# Mutating a nanobody against a Legionella Dot/Icm substrate

The target is a Legionella Dot/Icm secretion system substrate: MATSSNEFAALVNQLHKSPNDPAIKAAVVQHLPKVLALAQDNPMALYHLAHIYPPNSSQYKQTMRQSANLGCTNAMLVMCQILAKTDDVNDLRKAVHYLGMIQRSNDSYIIGQAKKLVTEYPLLARTMREHAQPRLYHNNNIHQFFTRQPEKEVNSKYIDAAACKI

The starting nanobody, numbered sequentially along its chain: EVQLQESGGGLVQAGGSLRLSCAASGSISDALYAGWYRQAPGKQREVVAVISSIGLIYYVDSVKGRFTISRDNAKNTVYLQMNSLKPEDTAVYYCNVNFVLRGFTTEWGKGTLVTVSS

Computed backbone of the complex, before any changes:
């Protein structure tokens, strides 16, 4: 039932490896109508479609944001990466919001990637500590954030849609 | 809402050329892809050519080497250059534009008739 989303992801990966192969280019384009139809109800399909836009484009970012807000944990991580590269306090607060969504998901792989991201960006790490709890001590705050129990009554539609599985 | 209007159709002798234009009433720069389709009398609408937002192009086999799709986002227009026309190319030609960021919408034109005489 999610038959074309995995196939499309494989084609996009092949396109990245062989960007001038006319057969791969044609195959990607041929799948667009089906993947677009799937993306209405499948945040992972929408995540894959975002990669049809140029990586620095506003369309890429807007499509990725939409996928993340619908519960795709891969897209949540991408949004964290985009927002963490700015030094803007509002962008860093939005990144921490996505970190919270990732932490409340069941996606152990993306949680692990999020921990790595926080160690890479000191301003994100600081913003996360100031948001998450009263200042107790500086070390181990990253581990504490990702190991504490999540609040109940979080927007369950976002969490349920975190099943960004094919 | 974006409205599409095709133009450039008409009667042409076999071997001739036509250029179809699909003018949009607003910006199409954020479209995921656009396409040209045709429907001959008594037949189902078929894809002719598709162009994606990053310039990936598909042609149905029967038109490869004869037809060229292009888009001009500054003019909000999608083109189909049709060369070496054959009587079997006779059809009503439709364009569409497909969006993700506007509620997963597809906008269709009303069509333009192409007649190729032998």
């Amino acid at each position: 039932m999610a038959t074309s989303s995995n196939e499309f992801a494989a084609l996009v990966n092949q396109l990245h490896k062989s960007p001038n192969d006319p057969a791969i280019k044609a195959a990607v384009v041929q799948h667009l109508p089906k993947v677009l139809a799937l993306a209405q109800d499948n945040p992972m399909a929408l995540y894959h479609l975002a990669h049809i836009y140029p990586p620095n484009s506003s369309q890429y970012k807007q499509t990725m944001r939409q996928s993340a807000n619908l519960g795709c944990t891969n897209a949540m991580l991408v949004m964290c990466q985009i927002l963490a590269k700015t030094d803007d306090v509002n962008d860093l607060r939005k990144a921490v919001h996505y970190l919270g969504m990732i932490q409340r998901s069941n996606d152990s792989y993306i949680i692990g990637q999020a921990k790595k991201l926080v160690t890479e960006y000191p301003l994100l790490a600081r913003t996360m500590r100031e948001h998450a709890q009263p200042r107790l001590y500086h070390n181990n705050n990253i581990h504490q954030f990702f190991t504490r129990q999540p609040e109940k009554e979080v927007n369950s539609k976002y969490i349920d849609a975190a099943a960004c599985k094919i | 809402e974006v409205q599409l209007q095709e133009s450039g159709g008409g009667l042409v002798q076999a071997g001739g050329s036509l250029r179809l234009s699909c003018a949009a009433s607003g910006s199409i720069s954020d479209a995921l892809y656009a396409g040209w389709y045709r429907q001959a009398p008594g037949k189902q609408r078929e894809v002719v050519a598709v162009i994606s937002s990053i310039g990936l192009i598909y042609y149905v086999d029967s038109v490869k080497g004869r037809f060229t799709i292009s888009r001009d986002n500054a003019k909000n227009t999608v083109y189909l250059q049709m060369n070496s026309l054959k009587p079997e190319d006779t059809a009503v030609y439709y364009c569409n534009v497909n969006f993700v960021l506007r509620g997963f919408t597809t906008e269709w034109g009303k069509g333009t008739l192409v007649t190729v005489s032998s």

All structures and binding effects here come from computation, not from experiments.

## Leu32 to Arg and Ile57 to Leu

The starting design is the first reference. Its Leu32, in CDR1, rests against target Leu49, Ile52 and Tyr53, while Ile57, in CDR2, grazes target Ala26 and Val29. How do arginine and leucine fare here?

Result: The mutant ranks lower, with no reliable placement on the target. A charge may suit this hydrophobic patch poorly, though neither mutation is tested alone.

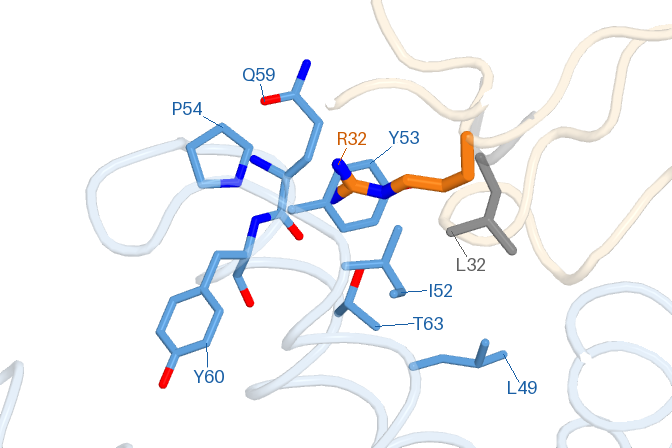
Leu32 to Arg laid onto the reference pose near target Leu49, Ile52 and Tyr53, with the old side chain gray, the new one orange and target residues blue. Dashes in these pictures mark polar contacts in a single prediction; some don't hold up in repeat predictions, and the text doesn't count them.

## Leu56 to Tyr and Tyr58 to Phe

In CDR2, Leu56 lies against target Lys25, Val28 and Val29, and Tyr58 against Val29 and Gln30. What happens when one gains a ring and the other loses its hydroxyl?

Result: Predicted binding is reduced, and the pose is uncertain. Tyrosine may be too bulky at 56, but the two effects cannot be separated.

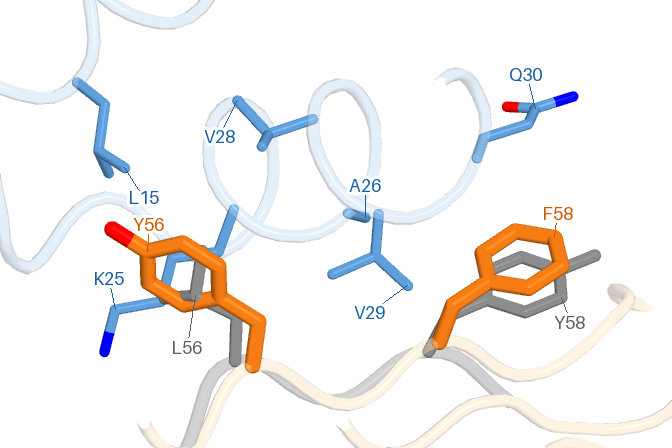
Leu56 to Tyr and Tyr58 to Phe near target Lys25, Val28, Val29 and Gln30.

## Arg102 to Gly

Arg102, in CDR3, has no lasting contact with the target. Does removing its side chain matter?

Result: This mutant comes out behind in the prediction and finds no dependable pose. The contacts do not explain why.

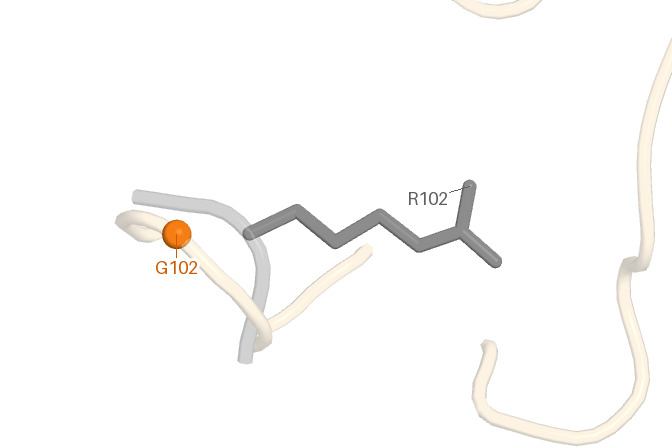
Arg102 to Gly laid onto the reference pose, with no target residue close enough to draw.

## Tyr58 to Trp

Binder Tyr58 covers target Val29 and Gln30 on a helix. What does a larger aromatic group do?

Result: The modelled interaction gets weaker, and the binder's position is unresolved. The double ring of tryptophan probably fits this spot less well than a single ring.

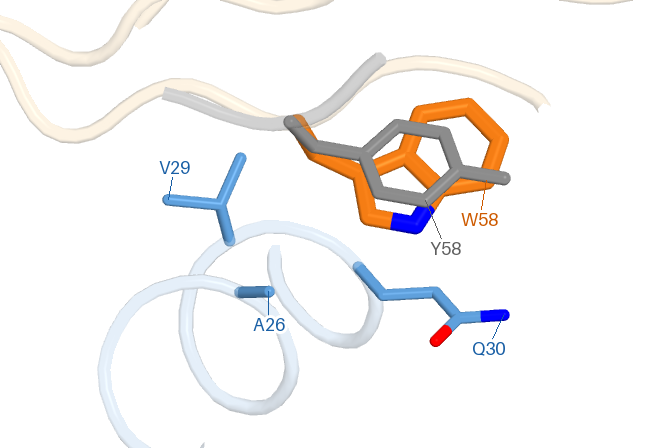
Tyr58 to Trp beside target Ala26, Val29 and Gln30.

## Ser53 to Arg and Leu101 to Ala

Ser53, in CDR2, hydrogen-bonds to the backbone of target Ile52 and touches target Tyr53. Leu101, in CDR3, meets target Gln59, Gln62 and Thr63. What follows from lengthening one and shortening the other?

Result: Predicted binding is essentially unchanged, so the reference stays. The binder shifts, with Arg53 reaching target Gln59 and Ala101 just brushing Gln66. Binder Tyr33 trades target Pro33 for Leu49, suggesting that gains and losses roughly cancel.

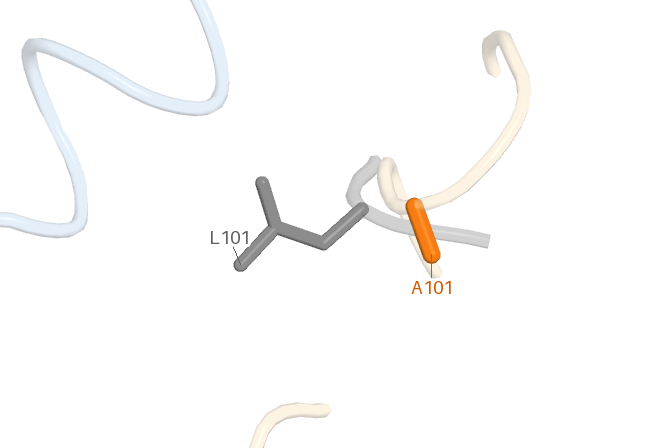
Leu101 to Ala, with the old binder laid onto the new pose and no target residue close enough to draw.

## Ser52 to Ile and Ser53 to Leu

In CDR2, Ser52 skims target Val29 and Leu32, while Ser53 bonds to the backbone of target Ile52. How does a hydrophobic pair compare?

Result: It ranks lower and cannot be placed with confidence. Crowding is one possible cause, as both side chains grow.

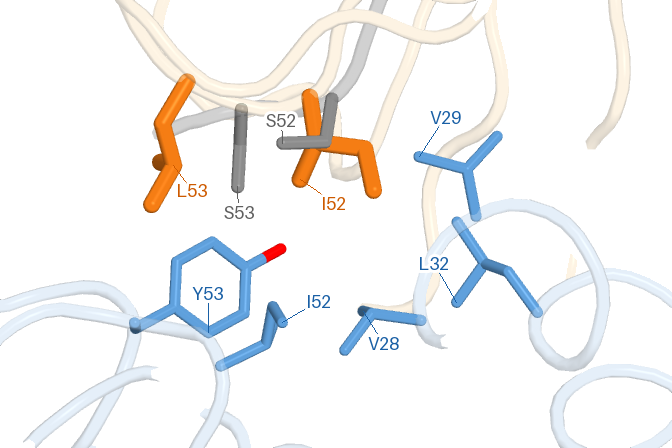
Ser52 to Ile and Ser53 to Leu near target Val29, Leu32, Ile52 and Tyr53.

## Ile54 to Val

Ile54, in CDR2, touches target Ile52, Tyr53 and Pro54, where a helix gives way to a loop. What is the effect of one carbon less?

Result: Predicted binding is improved, and this mutant becomes the reference. Val54 keeps the contact with target Tyr53, and binder Ser53 gains a hydrogen bond to that tyrosine. The shorter side chain may let CDR2 settle more comfortably.

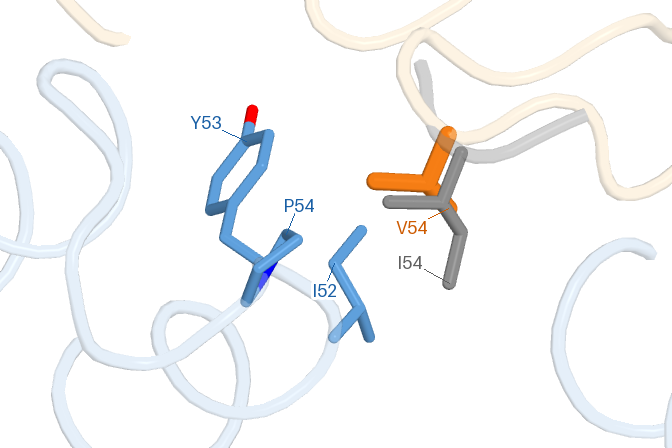
Ile54 to Val beside target Ile52, Tyr53 and Pro54.

## Val54 to Trp and Tyr58 to Ser

Binder Val54 leans on target Tyr53, and binder Tyr58 on target Val29 and Gln30. What if the aromatic bulk moves from 58 to 54?

Result: The mutant falls far behind in the prediction, without a trustworthy pose. Tryptophan could crowd the target loop, serine could leave target Val29 uncovered, or both.

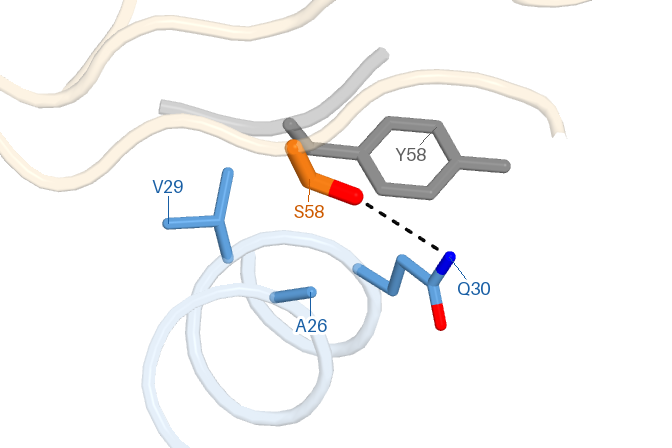
Tyr58 to Ser near target Ala26, Val29 and Gln30.

## Ser52 to Thr and Tyr58 to Phe

Binder Ser52 lightly contacts target Val29 and Leu32, and binder Tyr58 still sits on Val29 and Gln30. What comes of adding a methyl to one and removing a hydroxyl from the other?

Result: The modelled interaction gets stronger, and both mutations enter the reference. Thr52 remains a light contact, while Phe58 extends to target Ala26. Binder Leu56 gains target Leu15, although binder Ser53 loses its bond to target Tyr53. Better hydrophobic packing may explain the gain, but neither mutation can be credited alone. Phe58 evidently need not be harmful, which casts suspicion on its earlier partner, Tyr56.

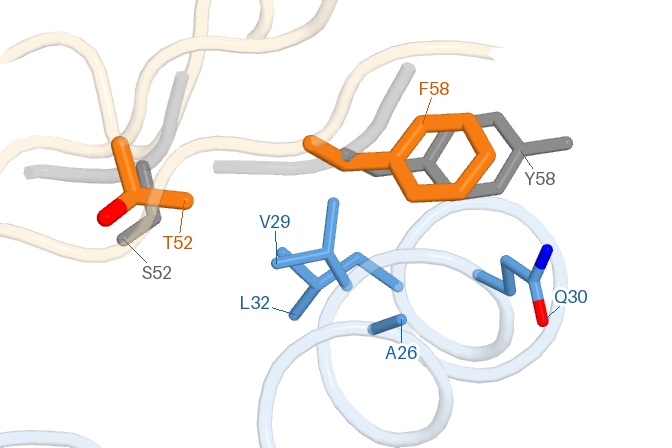
Ser52 to Thr and Tyr58 to Phe beside target Ala26, Val29, Gln30 and Leu32.

## Leu32 to Phe and Gly55 to Asp

Binder Leu32 now contacts target Leu49 and Tyr53, while Gly55, in CDR2, makes no steady contact. How are a ring and a negative charge received?

Result: This pair ranks much lower, and no convincing pose emerges. The contacts do not reveal which mutation is responsible.

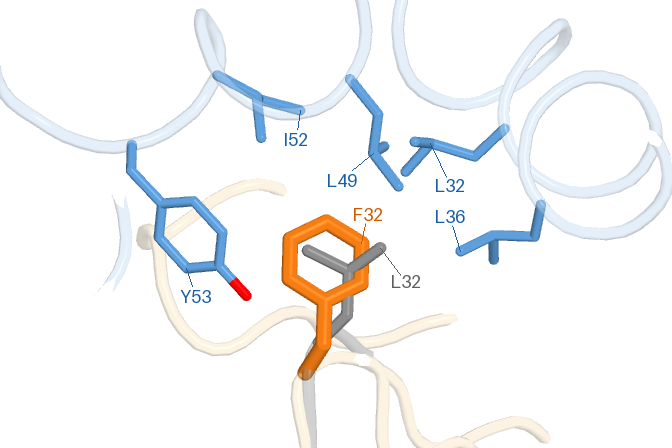
Leu32 to Phe near target Leu36, Leu49, Ile52 and Tyr53.

## Gly55 to Asp and Leu101 to Pro

Binder Gly55 still has no regular partner, and binder Leu101 rests on target Gln62. What does aspartate do alongside a proline in CDR3?

Result: The mutant comes out ahead in the prediction and is the new reference. Asp55 forms a salt bridge and a backbone hydrogen bond with target Lys25, while Pro101 retains Gln62. The pose shifts: binder Leu32 leaves target Leu49, binder Tyr33 gains target Leu36, and framework Val47 meets target Pro33. Charge pairing and a stiffer CDR3 may both contribute, though Asp55 was not enough beside Phe32.

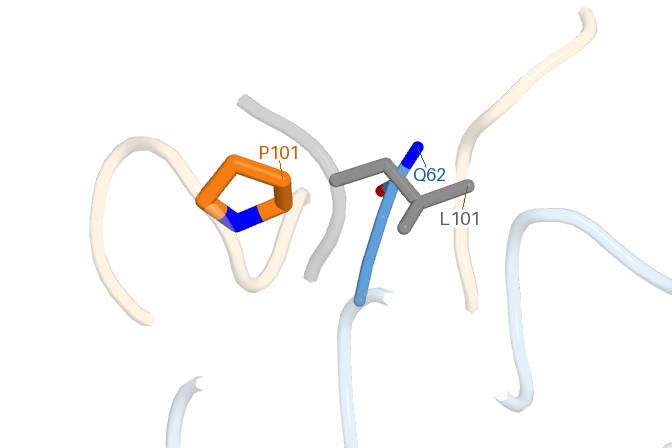
Leu101 to Pro near target Gln62, with the old binder laid onto the new pose.

## Leu32 to Phe and Arg102 to Gly

Binder Leu32 now touches target Tyr53 and Gln59, with a backbone hydrogen bond to the tyrosine. Binder Arg102 has no stable partner. How do these two mutations behave together?

Result: The mutant ranks higher and takes over as the reference. Phe32 spans target Tyr53, Gln59 and Gln62, and Gly102 brushes Leu36, Ala39 and Gln40. Binder Pro101 gains target Thr63 and Gln66, while Asp55 loses its bonds to Lys25. Both mutations appeared in lower-ranked mutants before, so the shifted pose or the new proline may be what accommodates them.

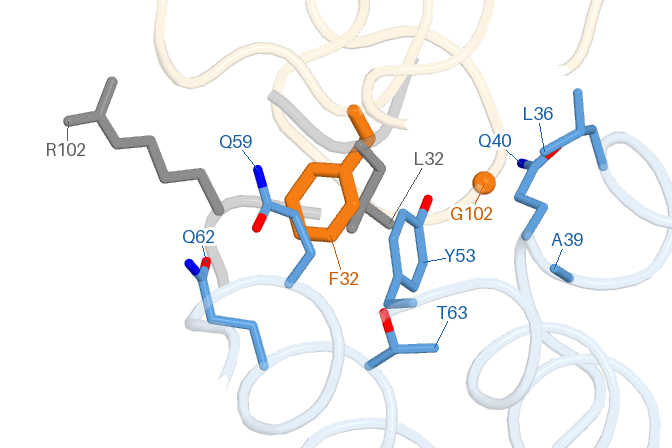
Leu32 to Phe and Arg102 to Gly near target Leu36, Ala39, Gln40, Tyr53, Gln59 and Gln62.

## Tyr33 to Ile and Phe58 to Leu

Tyr33, in CDR1, contacts target Leu36, and binder Phe58 lies across target Val29, Gln30 and Pro33. What happens with aliphatic side chains in place of these rings?

Result: Predicted binding is sharply reduced. Ile33 keeps target Leu36, but Leu58 holds only Val29. The pose moves, taking binder Phe32 from target Gln59 and Gln62 toward Leu49 and Ile52. One or both rings probably help hold the binder's orientation.

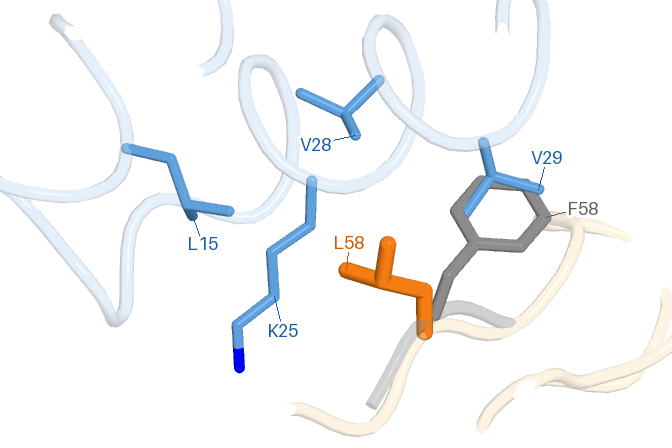
Phe58 to Leu near target Lys25, Val28 and Val29, with the old binder laid onto the new pose.

## Ser53 to Met and Ile57 to Trp

Binder Ser53 only grazes target Tyr53 and Gln59, as binder Ile57 does target Val29. What do larger side chains make of these positions?

Result: The modelled interaction gets much weaker. Met53 and Trp57 remain marginal contacts, and binder Thr52 loses target Leu32. The added bulk may disturb CDR2, and the return of the salt bridge from Asp55 to target Lys25 does not compensate.

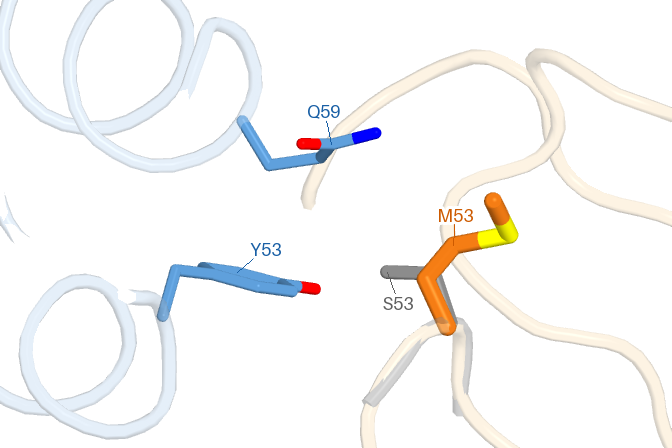
Ser53 to Met beside target Tyr53 and Gln59.

## Thr52 to Met

Binder Thr52 nestles against target Leu32 and Ile52. How does a longer, flexible side chain compare?

Result: The mutant ranks lower. Met52 keeps both partners and also reaches target Tyr53, so lost contacts are not the explanation. The site may simply prefer a compact residue.

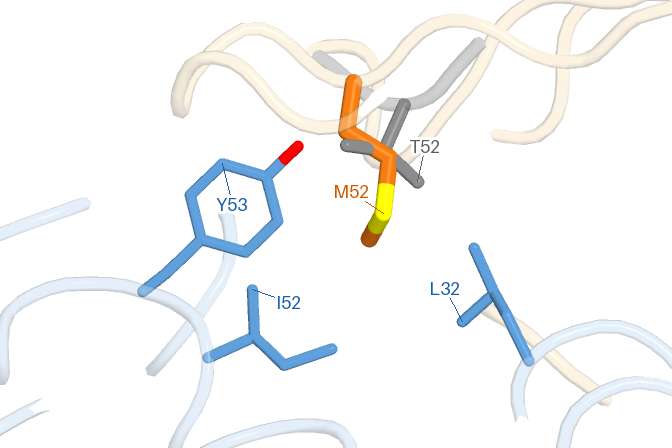
Thr52 to Met beside target Leu32, Ile52 and Tyr53.

## What this target wants from a binder

The best design is the last reference, carrying Phe32, Thr52, Val54, Asp55, Phe58, Pro101 and Gly102. It ranks far above the start, with a confidently predicted interface.

Its sequence is: EVQLQESGGGLVQAGGSLRLSCAASGSISDAFYAGWYRQAPGKQREVVAVITSVDLIFYVDSVKGRFTISRDNAKNTVYLQMNSLKPEDTAVYYCNVNFVPGGFTTEWGKGTLVTVSS

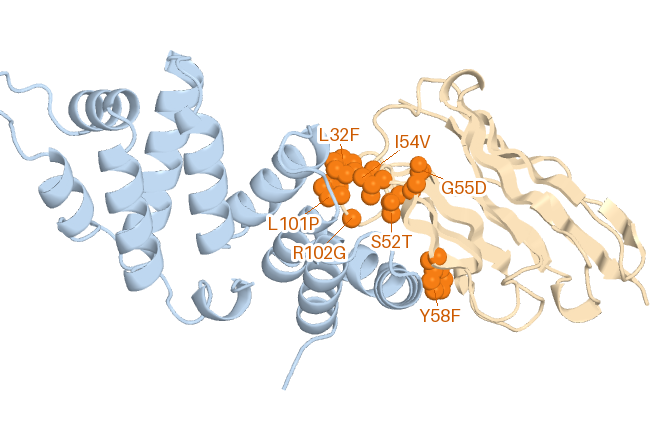
The final complex, with the target pale blue, the binder pale orange and side chains that differ from the start as orange spheres.

The predictions favor largely hydrophobic coverage of the target's helices, with single aromatic rings at key places. Binder Phe58 covers target Val29, Gln30 and Pro33, binder Phe32 covers target Tyr53, Gln59 and Gln62, and binder Tyr33 meets target Leu36.

Between these, the models prefer small or medium side chains. Binder Thr52 fits against target Leu32 and Ile52, Val54 against target Ile52 and Tyr53, and Leu56 against target Lys25, Val29 and Ile52. Framework Val47 touches target Pro33, and Pro101 in CDR3 meets target Leu46, Thr63 and Gln66. The salt bridge from Asp55 appears dispensable.

The clearest things to avoid, in these predictions, are tryptophan at binder position 58 and methionine at 52. Paired mutations also caution against bulk at 54, 56 and 57, a charge at 32, and losing the rings at 33 and 58. Context matters too, since Phe32, Asp55, Phe58 and Gly102 each appear in both higher- and lower-ranked mutants.